A tryptophan on one of the strands is the most distinctive residue of this site on the phage-like element PBSX protein XkdM, from Bacillota. Here that protein, or possibly one domain of it, was the target for a 63-residue helical minibinder. All structures were computed, and each effect on binding was judged from a model's score for the interface, without measurement.

Target sequence: MGKLKPNKLINGTFGSVWVNNEKWLDVEEFEAKVTIDYEDVNMAEDLATHKKMTGWSGEGTLKVKKVYSRGANLLAKAVKEGVVPDVNLVGKLADPDAFGSERIAINEVTFNEFMLMQFAQKTIGTEELPFNFADYDPIDLISA

Starting binder: SQRTENLLNMIIHLMYEQGDTRDQIIRIGRDFVRRKYSEYSELEIRAIQRLWEYLYNEFIASQ

Folding the sequences together gives this model.
């Protein structure tokens, strides 16, 4: 049986994010999570409780270095006018030493909040942009 | 369908802009189509894979 070499472990430094088809070089951290909803089901003549999928939801966070007013530029006017714009995200993780790359399109993204203004003396600022999503497409996956 | 073509074109353009080679776009696209349309018959899946290649060739010809 072959040994898994450490250089095949995926290095997050090779992660990239596109927002509405623009690559954001200021992204520090990106996460998108699918949560699956279940309902308990008890079947006749079966003592075990079973789970039946009833839905799913998508949540994530985009964390950027504070170089630009990312949240405000994307959201401030629309939110003041009572709308939250639809956004498309693409996350790509392509460590050249890995077995391949991961690339996921995340569609129907809505941001939950944005920082209108924030600062602290003698600190490097970041901005977190939490979001929900209702659709996704895995473009590349690394198969075992 | 038009919705299918729009999705495939979007991904093809994205991969091209990101610097994927022709071989990468073809290979990854075939795998993507099989995952996305896994509930379709084998015949239908292969037809959509041919559509992917056709749309890629059309896009390259337009560059």

In the starting model, the binder's first helix lay against the target's Trp18, Val90, Arg103 and Ile139. The loop after it met the target's Lys92 and Arg103, and the second helix followed the target from Asp137 to Leu141. All mutations were made in the binder, each time on the current lead, initially the starting design.

## Trial 1

Glu5Lys with Met15Ile reduced predicted binding. Glu5 had made no steady contact, while Met15 had packed on the target's Arg103. A branched isoleucine may fit there less well, but the variant could not be placed reliably, and the charge reversal could also have mattered.

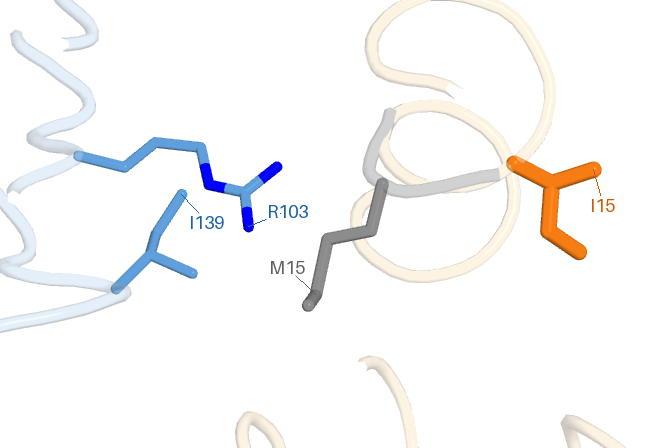
Met15Ile laid onto the earlier pose near target Arg103 and Ile139, with the old side chain gray, the new one orange and target residues blue. Only one of the repeated predictions is pictured each time, with dashes for its possible hydrogen bonds; the discussion ignores those that don't recur across predictions.

## Trial 2

Computed binding went down with Asp20Tyr, Ile28Asp and Lys36Asn. Asp20 had formed salt bridges with the target's Lys92 and Arg103, and Lys36 with its Asp137. Both charges were removed, and Ile28, which had packed on the target's Ile139 and Asp140, became an acid likely to repel the latter. The pose was uncertain.

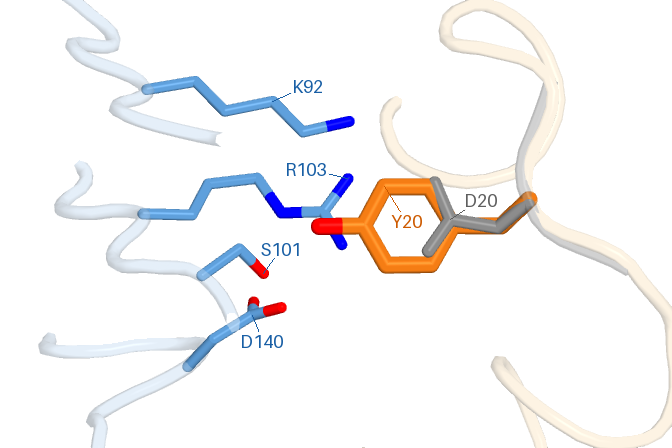
Asp20Tyr laid onto the earlier pose near target Lys92, Arg103 and Asp140.

## Trial 3

Leu8Phe, Leu14His and Met15Leu gave a design that was inferior by the score. Leu8 had no steady partner, Leu14 had rested on the target's Val90, and Met15 on its Arg103. Polar histidine may be a poor match for valine, though no dependable pose was available to support this.

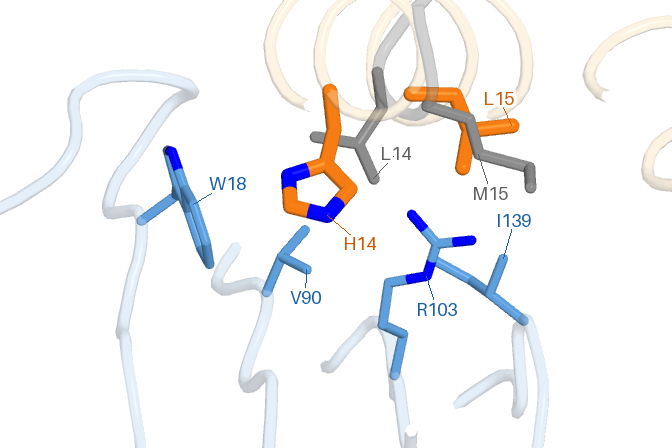
Leu14His and Met15Leu with target Trp18, Val90, Arg103 and Ile139.

## Trial 4

With Leu14Lys and Phe32Met, predicted binding was reduced. A charge replaced the leucine on the target's Val90, and a flexible chain replaced the ring on its Asp137 and Pro138. Either could have loosened the packing, and the model settled on no clear arrangement.

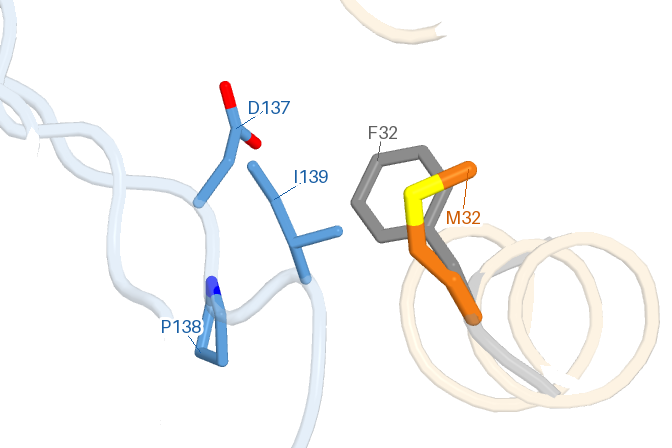
Phe32Met laid onto the earlier pose beside target Asp137, Pro138 and Ile139.

## Trial 5

Gln18Tyr and Asp20Glu lowered computed binding. Gln18 had packed on the target's Trp18 and hydrogen-bonded to its Arg103. Tyrosine may have been too bulky, or the longer glutamate may have misplaced the loop's charge, but the new contacts could not be established.

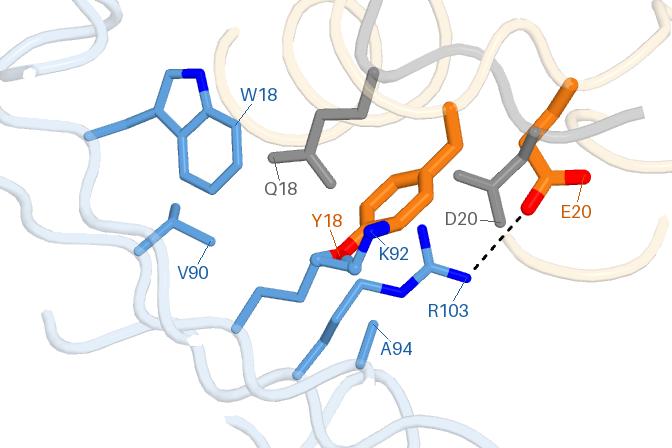
Gln18Tyr and Asp20Glu near target Trp18, Lys92 and Arg103.

## Trial 6

The combination of Ile11Arg, Leu14Trp and Gln18Leu was inferior by the score. It put a charge where Ile11 had met the target's Ile139, added much bulk by its Val90, and removed the amide that bonded to its Arg103. With the placement in doubt, none could be singled out, and the starting design remained the current lead.

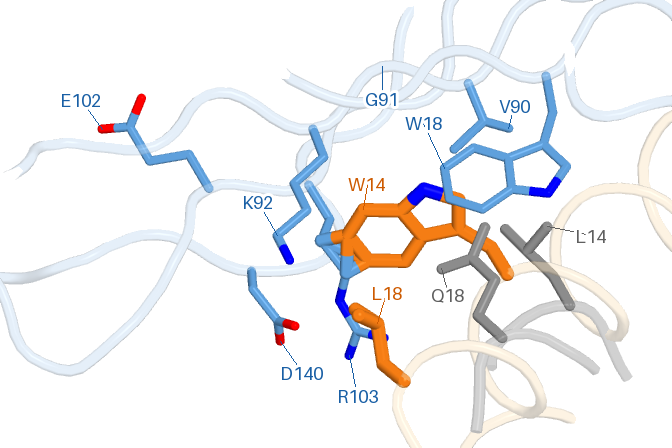
Leu14Trp and Gln18Leu near target Trp18, Val90, Lys92 and Arg103.

## Trial 7

Ile11Val, Leu14Phe and Gln18Asp improved predicted binding. Val11 stayed on the target's Ile139. Where Leu14 had packed only on the target's Val90, Phe14 also reached Trp18, Arg103 and Ile139, and the binder's Asp18 formed salt bridges with the target's Lys92 and Arg103. These gains plausibly outweighed some packing lost at binder Met15, Ile28 and Arg35. All three mutations were carried forward.

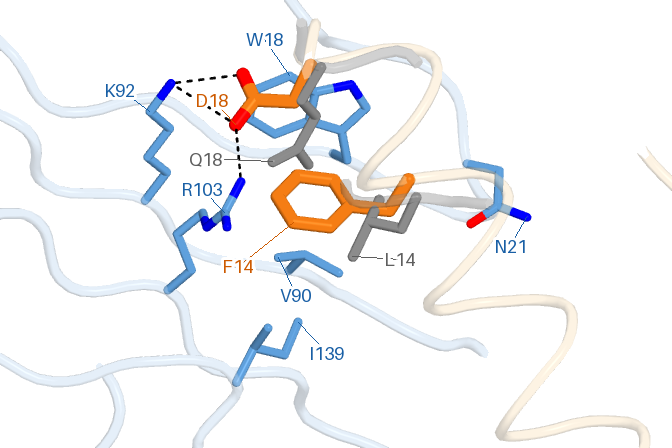
Gln18Asp and Leu14Phe with target Trp18, Val90, Lys92, Arg103 and Ile139.

## Trial 8

Arg3Tyr plus Phe14Gln brought computed binding down. In the current lead, Arg3 had formed salt bridges with the target's Glu108 and Asp135, which tyrosine cannot do. Glutamine probably made a poor substitute for the ring spread over the target's Val90 and its neighbors. No trustworthy pose emerged.

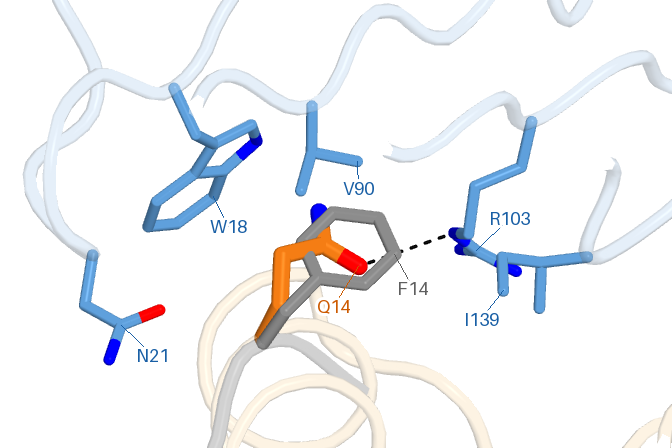
Phe14Gln near target Trp18, Val90, Arg103 and Ile139.

## Trial 9

Val11Ile, Met15Leu and Asp18Gln produced a design far superior by the score. Ile11 still packed on the target's Ile139, Leu15 only grazed its Arg103 and Ile139, as methionine had, and Gln18 gave up the salt bridges. These contacts did not explain the gain.

The first helix seemed to have shifted, however. Binder Asn6 now packed on the target's Asn21 and hydrogen-bonded to its Asp86, and Met10 reached its Trp18, while binder Phe14 left that tryptophan and Ile139. This became the current lead. Since two mutations were reversions, it differed from the start only by Leu14Phe and Met15Leu.

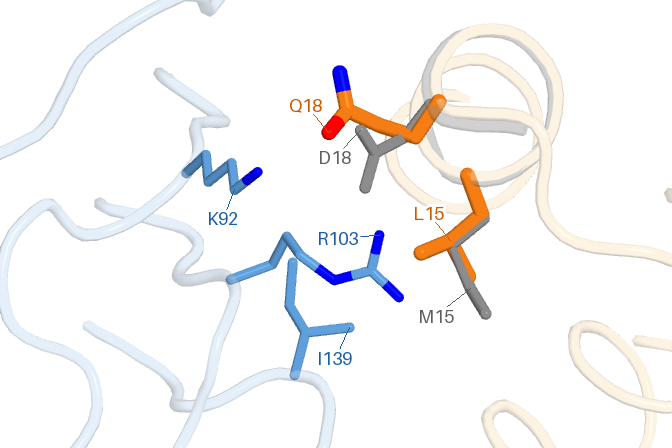
Asp18Gln and Met15Leu near target Lys92, Arg103 and Ile139, with the old binder laid onto the new pose.

## Trial 10

After Leu7His, Met10Tyr and Ile11Asn, predicted binding was greatly reduced. Leu7 had only brushed the target, but Met10 had packed on the target's Trp18, Asn88 and Val90, and Ile11 on its Ile139. More polar side chains probably suited this largely nonpolar surface poorly, although their positions were unresolved.

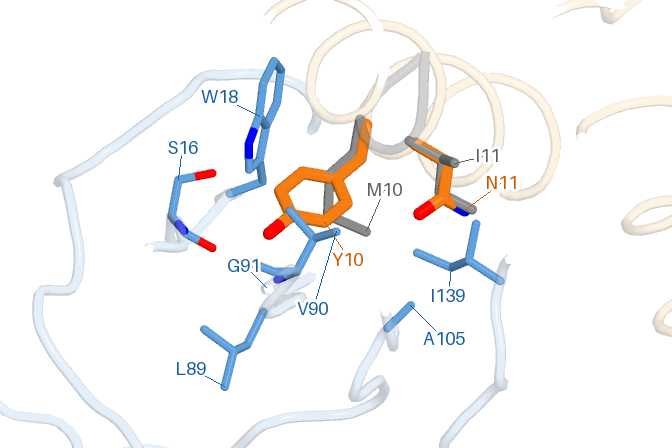
Met10Tyr and Ile11Asn laid onto the earlier pose near target Trp18, Val90 and Ile139.

## Trial 11

Arg35Met and Lys36Leu sent computed binding sharply down. Arg35 had hydrogen-bonded to the backbone of the target's Pro138 and Ile139 and packed on its Leu141. Lys36 had formed salt bridges with the target's Asp135 and Asp137. Nonpolar replacements can supply neither kind of bond, which may be why the variant lacked a convincing pose.

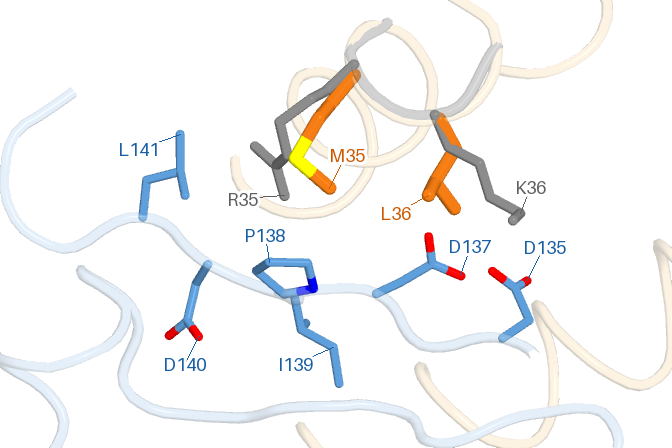
Arg35Met and Lys36Leu laid onto the earlier pose along target Asp135 and Asp137 to Leu141.

## Trial 12

Asn6Ser, Leu7His and Lys36Asn were together far inferior by the score. Serine may have been too short for Asn6's bond to the target's Asp86, histidine altered a marginal contact, and asparagine removed the charge facing the target's Asp135 and Asp137. The modelled complex was too uncertain to separate these effects.

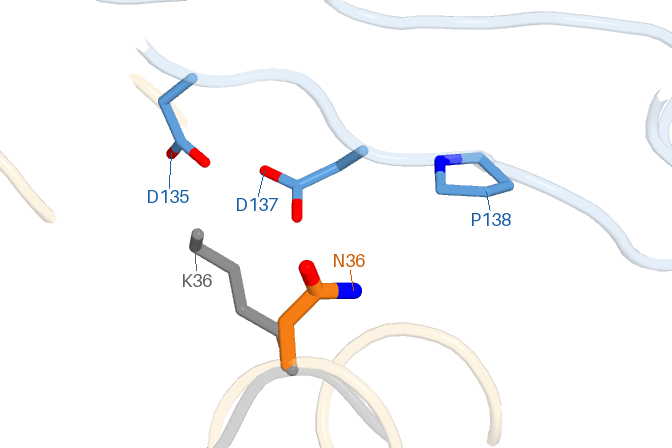
Lys36Asn laid onto the earlier pose near target Asp135, Asp137 and Pro138.

## Trial 13

With Met10Leu and Asp23Glu, predicted binding was improved. Leu10 kept methionine's packing on the target's Trp18, Asn88 and Val90, and binder position 23, in the second helix, made no steady contact before or after. The contacts thus offered no explanation. Leucine may fit more snugly, or glutamate may favor the helix. Both mutations joined the current lead.

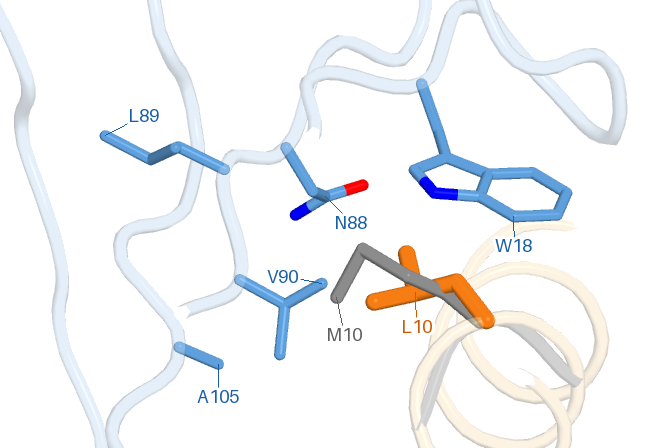
Met10Leu with target Trp18, Asn88 and Val90.

## Trial 14

Computed binding fell steeply with Asn9His, Phe14Val and Asp20Leu. Asn9 had scarcely reached the target's Asn21. The likelier costs were shrinking the ring that covered the target's Val90, Gly91, Lys92 and Arg103, and removing Asp20's salt bridge to that arginine. The model could not position the variant with confidence.

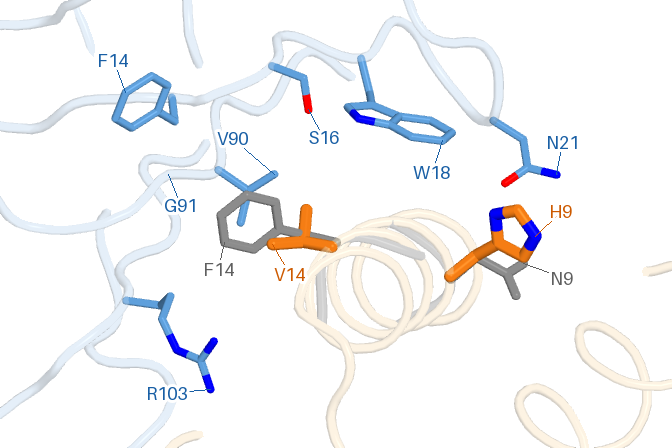
Phe14Val and Asn9His laid onto the earlier pose near target Trp18, Asn21, Val90 and Arg103.

## Trial 15

Ile28Met with Arg35Lys greatly reduced predicted binding, and the pose was unreliable. Ile28 had packed on the target's Ile139 and Asp140. Lysine kept Arg35's charge but lacked its guanidinium group, so either the packing or the hydrogen bonds to the target's backbone may have depended on exact side-chain shape.

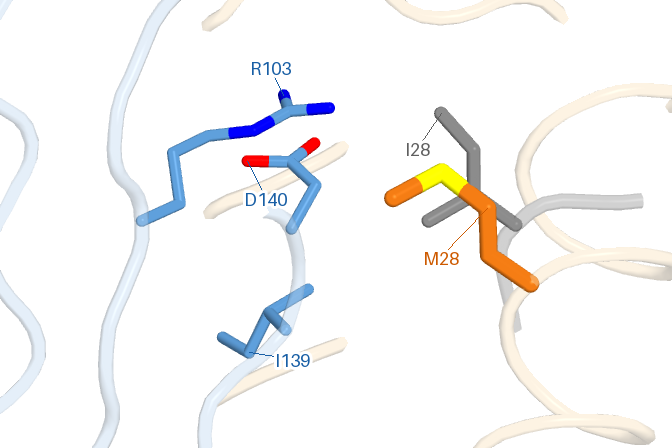
Ile28Met beside target Arg103, Ile139 and Asp140.

## Trial 16

Arg3Tyr, His13Ala and Ile28Leu left the design far inferior by the score. Tyr3 still packed on the target's Asp86 but lost the salt bridge Arg3 now made there. Ala13 stayed on the target's Trp18, and Leu28 on its Ile139 and Asp140. The missing charge pair was the clearest change, though alanine presumably also covered less of the tryptophan.

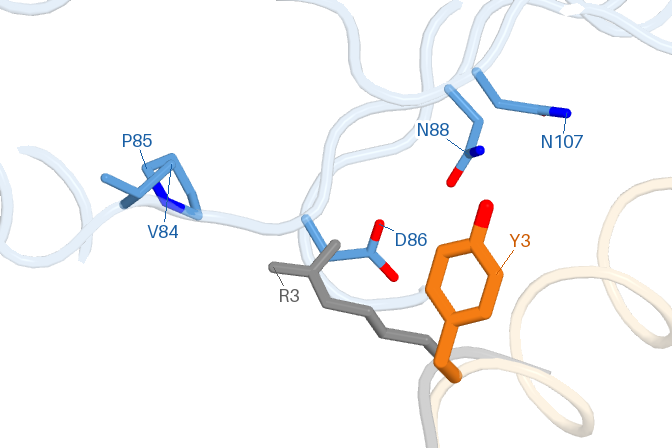
Arg3Tyr near target Val84, Pro85 and Asp86.

## Trial 17

Leu10Asn and Glu17Asp caused a large drop in computed binding. Asp17 kept the salt bridge to the target's Lys23. Asn10 still touched the target's Trp18 and traded packing on its Asn88 for a hydrogen bond, but left its Val90, and binder Arg3 no longer packed on the target's Asp86. The new bond apparently did not repay the lost packing.

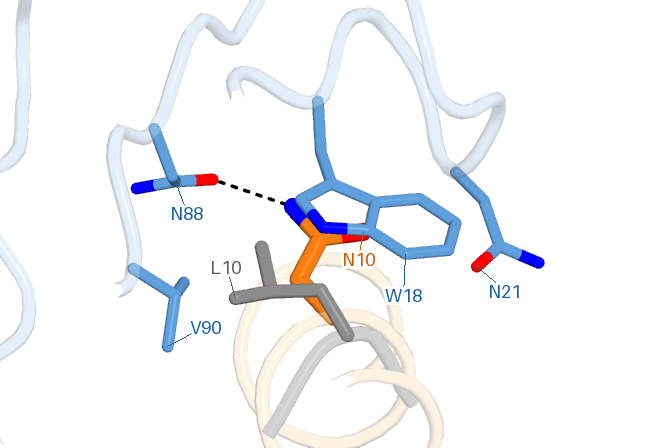
Leu10Asn with target Trp18, Asn88 and Val90.

## Trial 18

For Arg3Asn, His13Met and Arg35Ile, predicted binding was much reduced. Met13 remained on the target's Trp18 and Ile35 on its Leu141, but Arg35's bonds to the target's backbone disappeared. Asn3 hardly reached the target's Asp86, and binder Asn6 lost its contacts with the target's Asp86 and Asn20. Losing polar anchors on both helices was the probable cause.

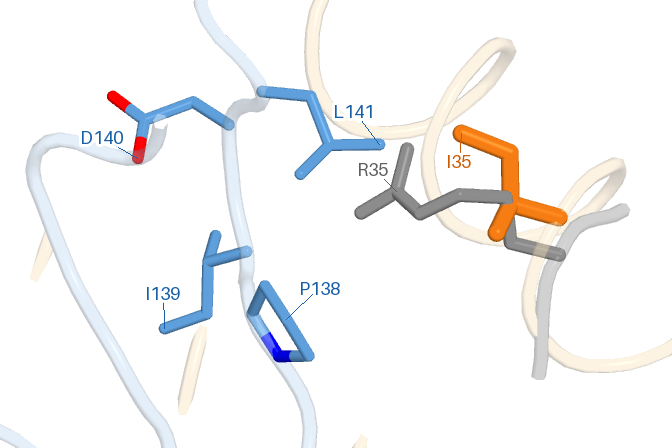
Arg35Ile beside target Pro138 to Leu141.

## Trial 19

Arg35Gln and Lys36Asp drove computed binding far down. Glutamine shortened the side chain that had bonded to the target's backbone, and aspartate put a negative charge where lysine had paired with the target's Asp135 and Asp137. Repulsion was a reasonable inference, though no credible pose was found.

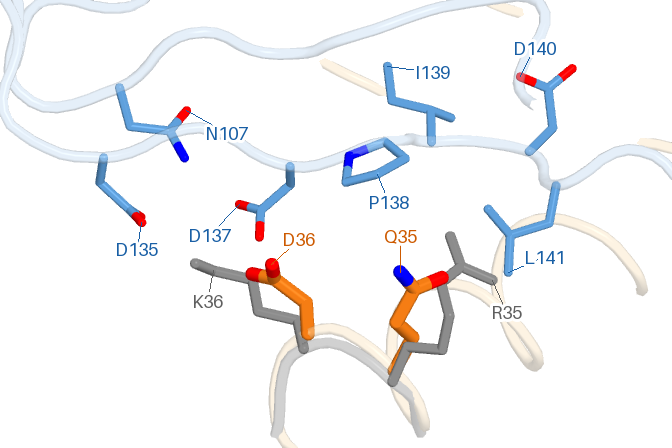
Arg35Gln and Lys36Asp laid onto the earlier pose along target Asp135 and Asp137 to Leu141.

## The best design and what the target favors

The best design came from trial 13 and carried Met10Leu, Leu14Phe, Met15Leu and Asp23Glu. It was far superior to the start by the score, with a confidently predicted interface.

Final binder: SQRTENLLNLIIHFLYEQGDTREQIIRIGRDFVRRKYSEYSELEIRAIQRLWEYLYNEFIASQ

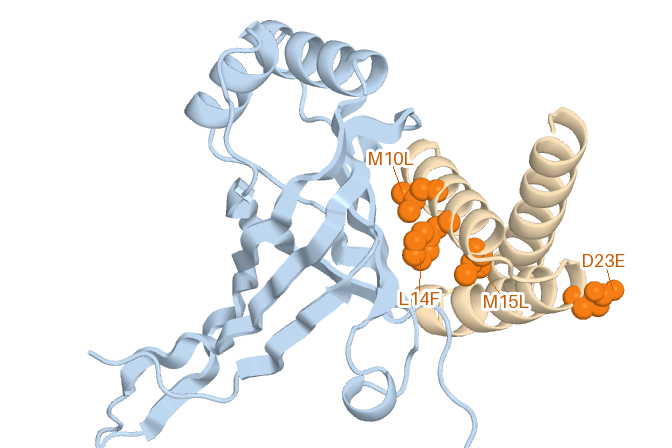
The final complex, with the target pale blue, the binder pale orange and side chains that differ from the start as orange spheres.

Mutations always came in groups, so preferences at single positions remained inferences. The predictions favored a nonpolar core on the binder's first helix: leucine at 10 on the target's Trp18 and Val90, an aliphatic residue at 11 on its Ile139, and phenylalanine at 14 across its Val90 to Lys92 and Arg103. Binder His13 also covered the tryptophan, while Ile28 and Phe32 closed on the target's Ile139.

Around this core, the predictions favored matched polar partners. Binder Arg3 and Asn6 met the target's Asp86, Glu17 its Lys23, and Asp20 its Arg103. Arginine at binder position 35 bonded to the target's backbone at Pro138 and Ile139, and lysine at 36 paired with its Asp135 and Asp137.

The changes to avoid, by these predictions, were polar side chains at binder positions 10, 11 and 14, valine or tryptophan at 14, acids at 28 or 36, and replacement of Arg3, Asp20, Arg35 or Lys36.